# Mutating a minibinder against a bacterial [2Fe-2S]-binding domain protein

The starting design was a helical minibinder of 92 residues, directed at a bacterial [2Fe-2S]-binding domain protein. Every structure and outcome here was computed, and none was measured.

Target sequence: MEEIKNCPKCHEIGEKVKNITVKHMVSENLMGKVVDEETYYLCMNEDCDVVYYNLNNERVFYKEEVKVPIWFKKNANPKYICYCNHVTEQQIINAVLYDGAKNIKDIIRLTGAMKNGKCEINNPLGKCCSPFIQETINKALNSKK

Starting binder: NEAEIELRELIDRFRREFREIFNDERYREDAIDHLEFFEESYRERLEEVPENNEDEEEIEELEEDIIEEFQDDMEDIFEFFKELYRRKKEEE

The two are predicted to dock like this:
Amino acid sequence: MEEIKNCPKCHEIGEKVKNITVKHMVSENLMGKVVDEETYYLCMNEDCDVVYYNLNNERVFYKEEVKVPIWFKKNANPKYICYCNHVTEQQIINAVLYDGAKNIKDIIRLTGAMKNGKCEINNPLGKCCSPFIQETINKALNSKK
Amino acid sequence: NEAEIELRELIDRFRREFREIFNDERYREDAIDHLEFFEESYRERLEEVPENNEDEEEIEELEEDIIEEFQDDMEDIFEFFKELYRRKKEEE
């Protein structure tokens, strides 16, 4: 049977995340509430306060129960693109607009993004940030034209 | 060693796939830049495994994990650029 992936609050489809990612993202006093070997999801709705959820045990973690702002959620501040090295969206934009960055190699050199990364435990999706860096570069380059 | 060969074969595969699918030189260059960063990063991680470990079984497990992570990362990058290219084509 296919598992329902919908957020229990906003009902939009979430993204599957690894258990180890959720354990590292929730506040340390709540780490023990992450059920081992259970499937968790990240709520992708920018207007929803739910961050992680598990449908089998009805466990829900809200924005206030995670260690970092979730970059796509409304009012995230700072808006990190590379969580491992705390590189923000604004830092990448400034590198493109004011420091001549044109590609991901420039961003890595100028900001330290992606170096020594442990995305599985530092990124809210447990995934590499390089596509998000590229989107930010493209957006900034477009704003110059 | 065997893990280094596997990594090299995956890099060559993804380089060919990137070149075959993307006609736009800029998207192809951007995708290759990502591949080159991951090649350098993962090659260094593989070299460190036997330097930091002595148990041959543990070394093999760590190397297999690194190869799987590389493949997963590159598949994510490949899908990202495929979608980016698809959206650009539809705007034209």
């Amino acid at each position: 049977m296919e598992e329902i992936k919908n957020c229990p609050k906003c009902h939009e489809i979430g993204e599957k995340v690894k258990n180890i990612t959720v354990k590292h993202m929730v506040s340390e006093n709540l780490m023990g509430k992450v059920v081992d070997e259970e499937t968790y999801y990240l709520c992708m709705n920018e207007d929803c306060d739910v961050v992680y959820y598990n449908l089998n045990n009805e466990r829900v973690f809200y924005k206030e129960e995670v260690k970092v702002p979730i970059w796509f959620k409304k009012n995230a501040n700072p808006k990190y693109i590379c969580y491992c090295n705390h590189v923000t969206e604004q830092q990448i934009i400034n590198a493109v607009l004011y420091d001549g960055a044109k590609n991901i190699k420039d961003i890595i050199r100028l900001t330290g993004a992606m170096k020594n990364g442990k995305c599985e435990i530092n990124n809210p999706l447990g995934k590499c940030c390089s596509p998000f860096i590229q989107e930010t570069i493209n957006k900034a380059l477009n704003s110059k034209k | 060693n065997e893990a280094e060969i596997e990594l090299r074969e995956l890099i060559d595969r993804f380089r060919r796939e990137f070149r075959e699918i993307f006609n736009d030189e800029r998207y192809r260059e951007d995708a290759i830049d990502h591949l080159e960063f991951f090649e350098e990063s993962y090659r260094e991680r593989l070299e460190e495994v036997p330097e930091n470990n002595e148990d041959e079984e543990e070394i093999e497990e760590l190397e297999e994990d690194i190869i799987e992570e590389f493949q997963d990362d590159m598949e994510d990058i490949f899908e990202f650029f495929k979608e980016l290219y698809r959206r650009k084509k539809e705007e034209e």

The binder met the target with its second and third helices. On helix 2, D33 and E36 formed salt bridges with target K105, while H34 lay against I104 and S130 and hydrogen-bonded to Q134. F37 and F38 shared target M114. On helix 3, I77, F80 and F81 covered the target's P131, Q134 and E135.

Each design was made from the best so far, the baseline, and compared with it. Mutations always refer to the binder.

## F38->V

The binder received F38->V, and the predicted outcome for binding was essentially no change. The phenylalanine had rested against target M114, C128 and S130, whereas valine only grazed M114 and C128. The large ring seemed dispensable, but the baseline stayed as it was.

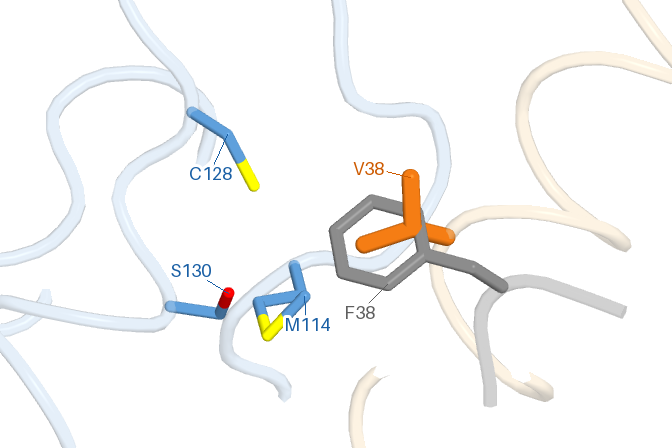
F38->V beside target M114, C128 and S130, with the old side chain gray, the new one orange and target residues blue. These views use one predicted model apiece and draw its polar contacts as dashes; some don't hold up in repeat predictions, and the text doesn't count them.

## D33->E and I77->L

Adding D33->E and I77->L was expected to weaken binding. The longer acid traded its salt bridge with target K105 for a hydrogen bond to N103, and binder E36 lost its K105 bridge too. On helix 3, leucine only brushed target P131, where isoleucine had sat firmly. Either mutation could have been responsible.

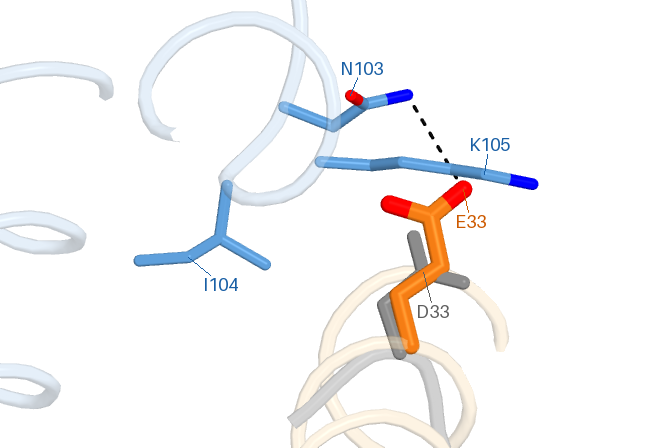
D33->E with target N103, I104 and K105.

## D33->V and H34->F

For D33->V with H34->F, the calculation gave much weaker binding. The complex could not be modelled reliably, so the new contacts were unknown. Valine lacks the charge that had paired with target K105, and phenylalanine cannot replace the histidine's hydrogen bond to Q134, which may explain the drop.

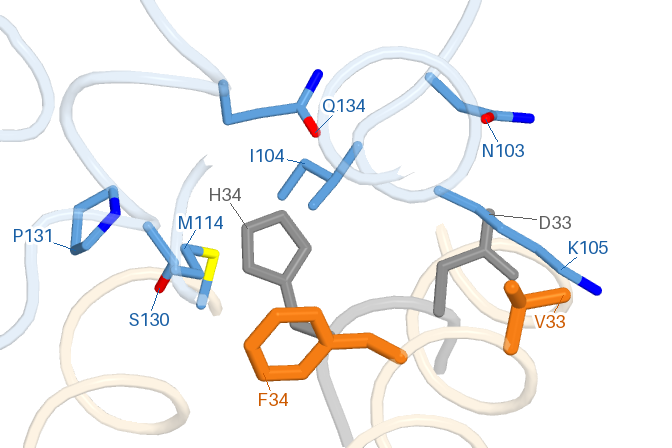
D33->V and H34->F near target I104, K105, S130 and Q134.

## D30->L and F37->V

Helix 2 was given D30->L and F37->V, with little change in predicted binding. Leucine loosened the contact that D30 had made with target Q134, while valine still reached I108 and M114. A smaller hydrophobic side chain appeared adequate there, but the pair was not kept.

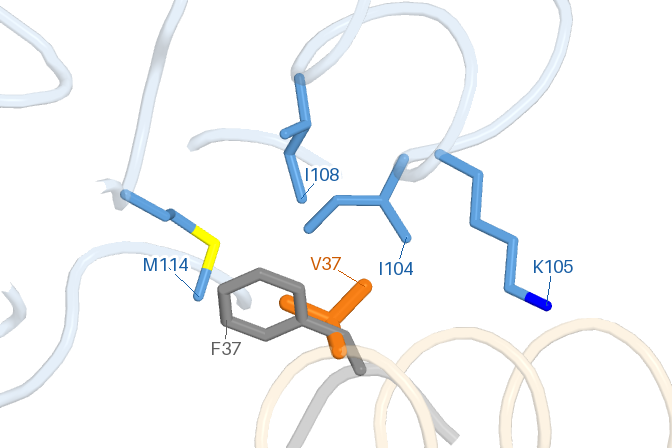
F37->V with target I108 and M114.

## D33->T and F37->M

Introducing D33->T and F37->M was predicted to loosen binding. Methionine retained the contacts with target I108 and M114. Threonine touched I104 and K105 but could form no salt bridge, and binder E36 also let go of K105. The lost charge pairs were a plausible cause, though neither mutation was tested alone.

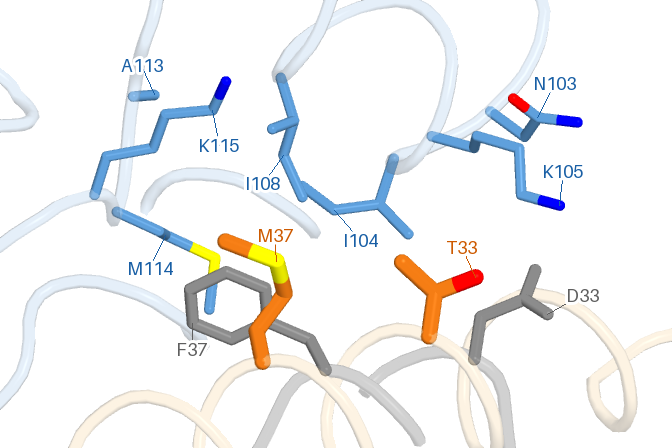
D33->T and F37->M around target I104, K105, I108 and M114.

## D76->F

Computed for D76->F was tighter binding to the target. The aspartate on helix 3 had scarcely reached target K127, whereas phenylalanine settled against K127, P131 and F132. A proline ring, an aromatic ring and the hydrocarbon stem of a lysine make good neighbors for a flat nonpolar group, which probably explains the gain. This design became the baseline.

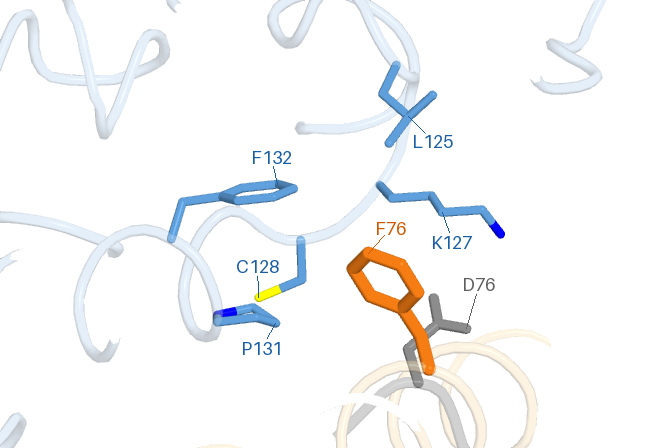
D76->F among target L125, K127, P131 and F132.

## F38->V and E69->L

The next design combined F38->V with E69->L, and predicted binding improved. Valine again made only light contact. On helix 3, E69 had held no lasting contact, but leucine lay against target K18 and E120, and salt bridges appeared from binder D72 to K18 and from binder R45 to E120. Meanwhile, binder D30 loosened from Q134 and E36 from K105.

Since F38->V had been neutral earlier, E69->L was the likelier contributor, perhaps by replacing an acid near target E120 with a nonpolar surface. Both mutations entered the baseline.

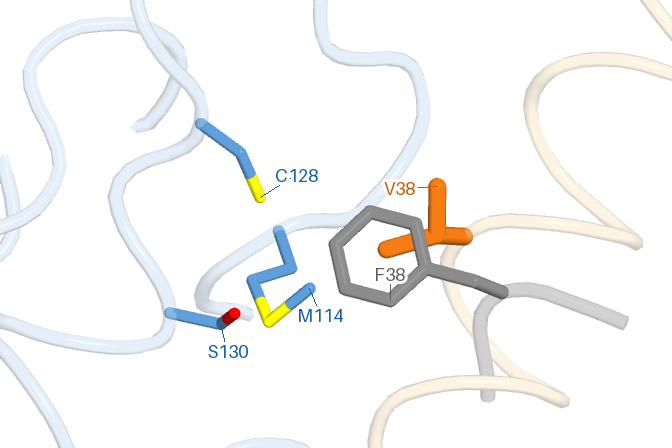
F38->V next to target M114, C128 and S130.

## R45->D

Adding R45->D was expected to make binding far weaker. The arginine on helix 2 had run along target K118 and paired with E120. Aspartate, short and of the same charge as E120, made no lasting contact, and binder L69 also slipped from K18. This suggested that the arginine steadied the neighboring contacts as well.

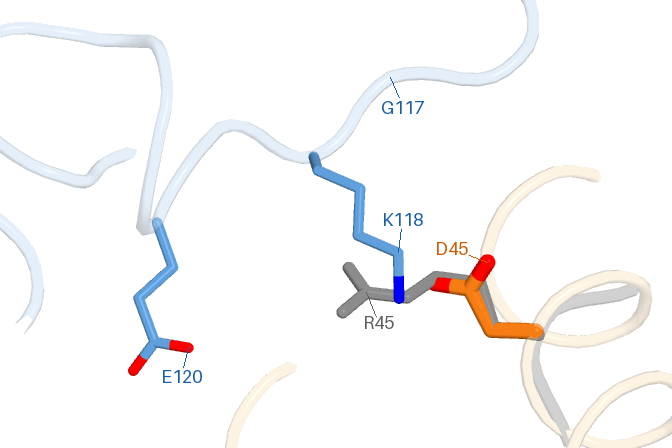
R45->D with target G117, K118 and E120.

## D30->R and I77->L

With D30->R and I77->L, the calculation pointed to weaker binding. Arginine restored contact with target Q134, while leucine kept P131 but lost C128. Both designs containing L77 had now declined, hinting that isoleucine's shape fitted better, although each carried another mutation.

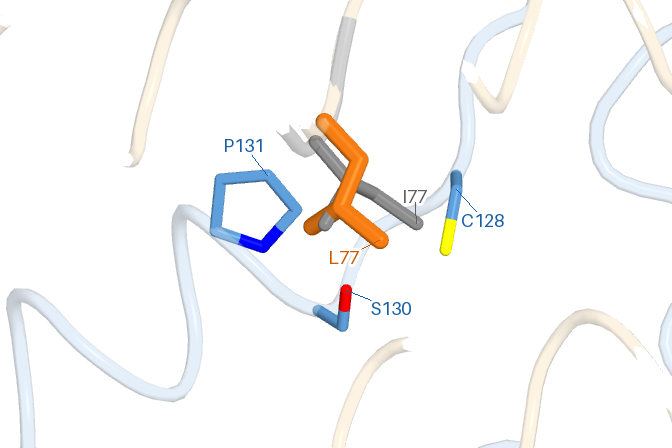
I77->L with target C128, S130 and P131.

## H34->N and R45->N

The binder took H34->N and R45->N, and the predicted outcome was a steep decline. N34 preserved the hydrogen bonds to target S130 and Q134 but no longer nestled against S130. N45 gave up K118 and the E120 salt bridge, and binder L69 again left K18. The pair's effects could not be separated.

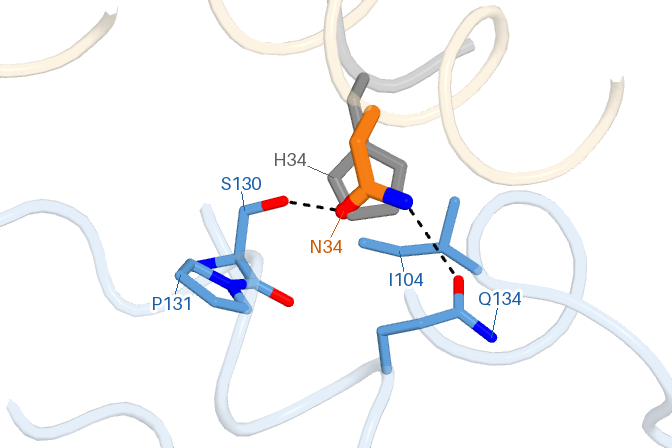
H34->N with target I104, S130 and Q134.

## L69->G

Introducing L69->G was predicted to weaken binding greatly. With no side chain, the position lost target K18 and E120, and the salt bridge from binder D72 to K18 disappeared. Glycine also tends to destabilize helices, which may have added to the cost.

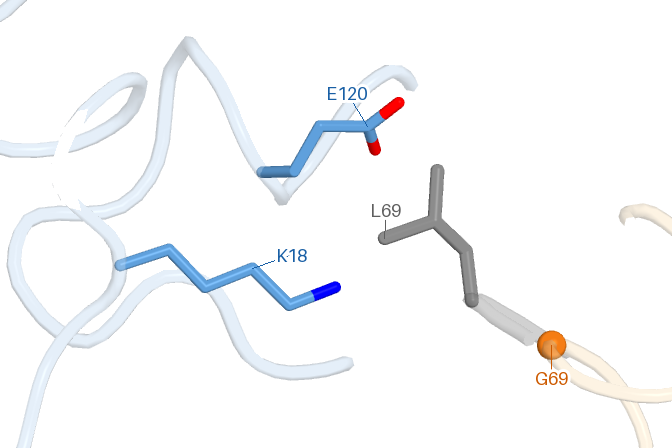
L69->G facing target K18 and E120.

## D30->I and R86->E

Computed for D30->I with R86->E was roughly unaltered binding. Position 30 only skimmed target Q134 before and after, and position 86 on helix 3 held no contact with either charge. Both seemed peripheral, and the baseline stood.

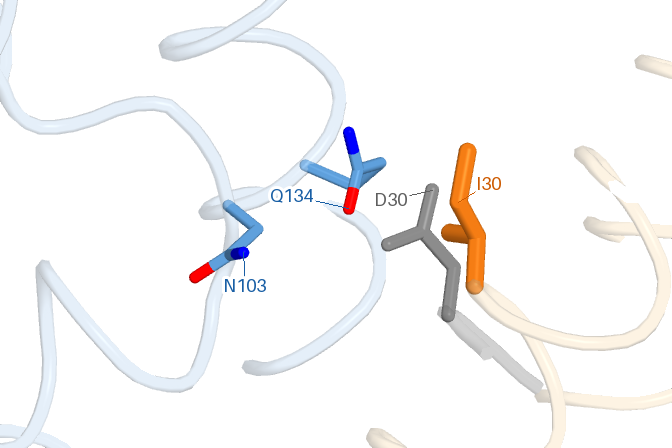
D30->I near target N103 and Q134.

## H34->K and S41->N

Helix 2 received H34->K and S41->N, and predicted binding declined. Lysine kept target I104 and the Q134 hydrogen bond but lost S130, and binder D33 lost its K105 salt bridge. N41 gained a hydrogen bond to the backbone of target G117, which apparently did not compensate.

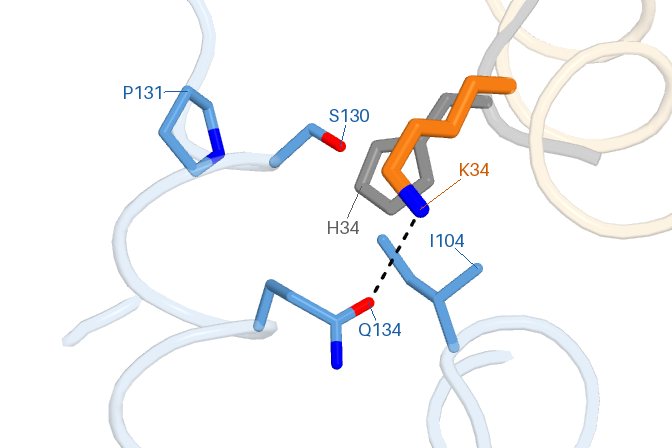
H34->K with target I104, S130 and Q134.

## S41->M and F81->L

Adding S41->M and F81->L was expected to tighten binding. Serine had hardly reached target G117, whereas the longer methionine lay against it. F81 had by then lost steady contact, but leucine met target P131 and Q134. Nearby, binder F80 exchanged Q134 for F132, and L84 engaged Q134 and E135. Closer nonpolar packing probably helped, though neither mutation could be credited alone. Both joined the baseline.

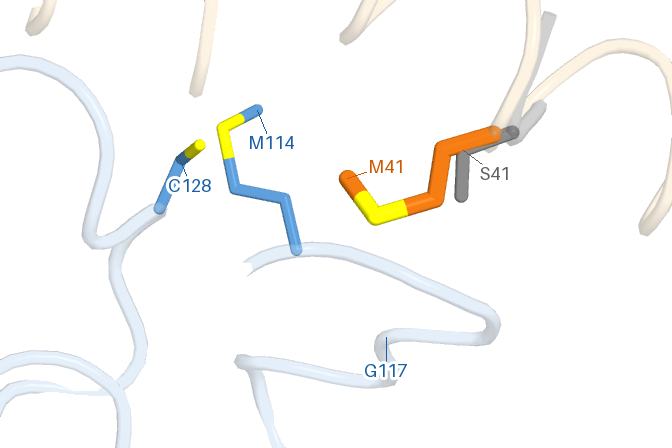
S41->M with target M114, G117 and C128.

## L69->N and D73->E

For L69->N with D73->E, the calculation gave weaker binding. Asparagine hydrogen-bonded to target K18 and E120, and E73 kept the bond to the C128 backbone while adding contact with K127. However, binder M41 left G117, and R45 lost both K118 and E120. The new polar contacts seemed a poor exchange.

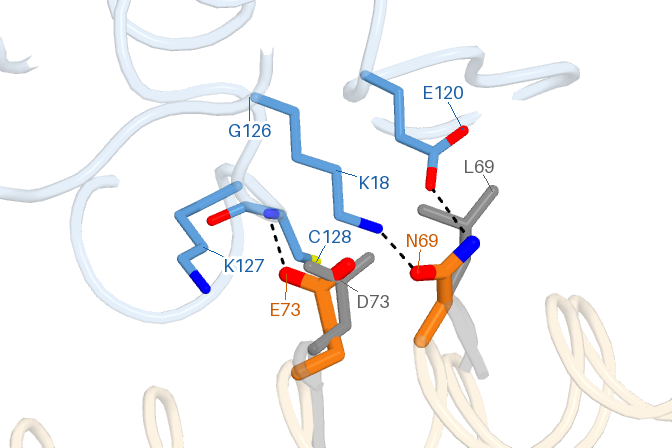
L69->N and D73->E with target K18, E120, K127 and C128.

## R45->N

R45->N was made alone, and the predicted outcome was a decline. Asparagine merely brushed target G117 and K118 and lacked the salt bridge to E120. Binder M41 gained C119 and C128, while F76 lost L125. Like the aspartate result, this suggested that the site favored arginine's reach and positive charge.

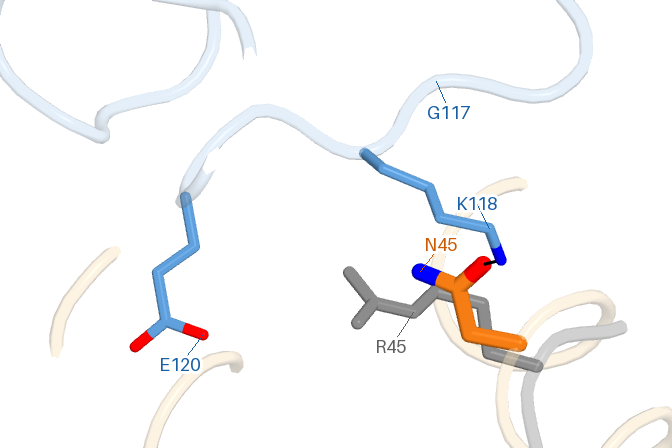
R45->N beside target G117, K118 and E120.

## The resulting binder

The best design carried F38->V, S41->M, E69->L, D76->F and F81->L. It was predicted to bind far better than the starting design, with a confidently modelled interface.

Final binder: NEAEIELRELIDRFRREFREIFNDERYREDAIDHLEFVEEMYRERLEEVPENNEDEEEIEELEEDIIELFQDDMEFIFEFLKELYRRKKEEE

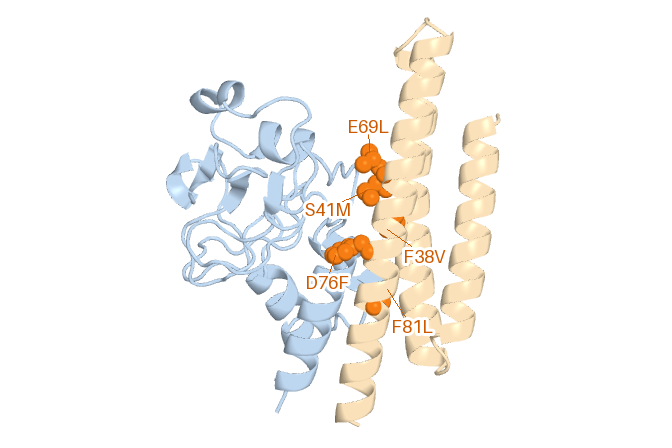
The final complex, with the target pale blue, the binder pale orange and side chains that differ from the start as orange spheres.

## What the predictions favored

The predictions favored nonpolar coverage around target P131: an aromatic ring at binder position 76, flanked by I77, F80, L81 and L84. At target K18 and E120, they favored leucine at binder position 69 and the long, positive R45, with D72 pairing with K18. Binder M41 covered target G117, and D73 bonded to the C128 backbone.

On helix 2, H34 offered both packing and hydrogen bonds at target I104, S130 and Q134, and F37 supplied a hydrophobic contact with I108. Positions 30, 38 and 86 appeared tolerant.

The clearest things to avoid were short acidic or neutral replacements for R45 and glycine at position 69. Designs that replaced D33 or H34, or carried L77 or N69, also fared worse, though always alongside another mutation. Added hydrogen bonds did not ensure better predicted binding when packing or salt bridges were lost.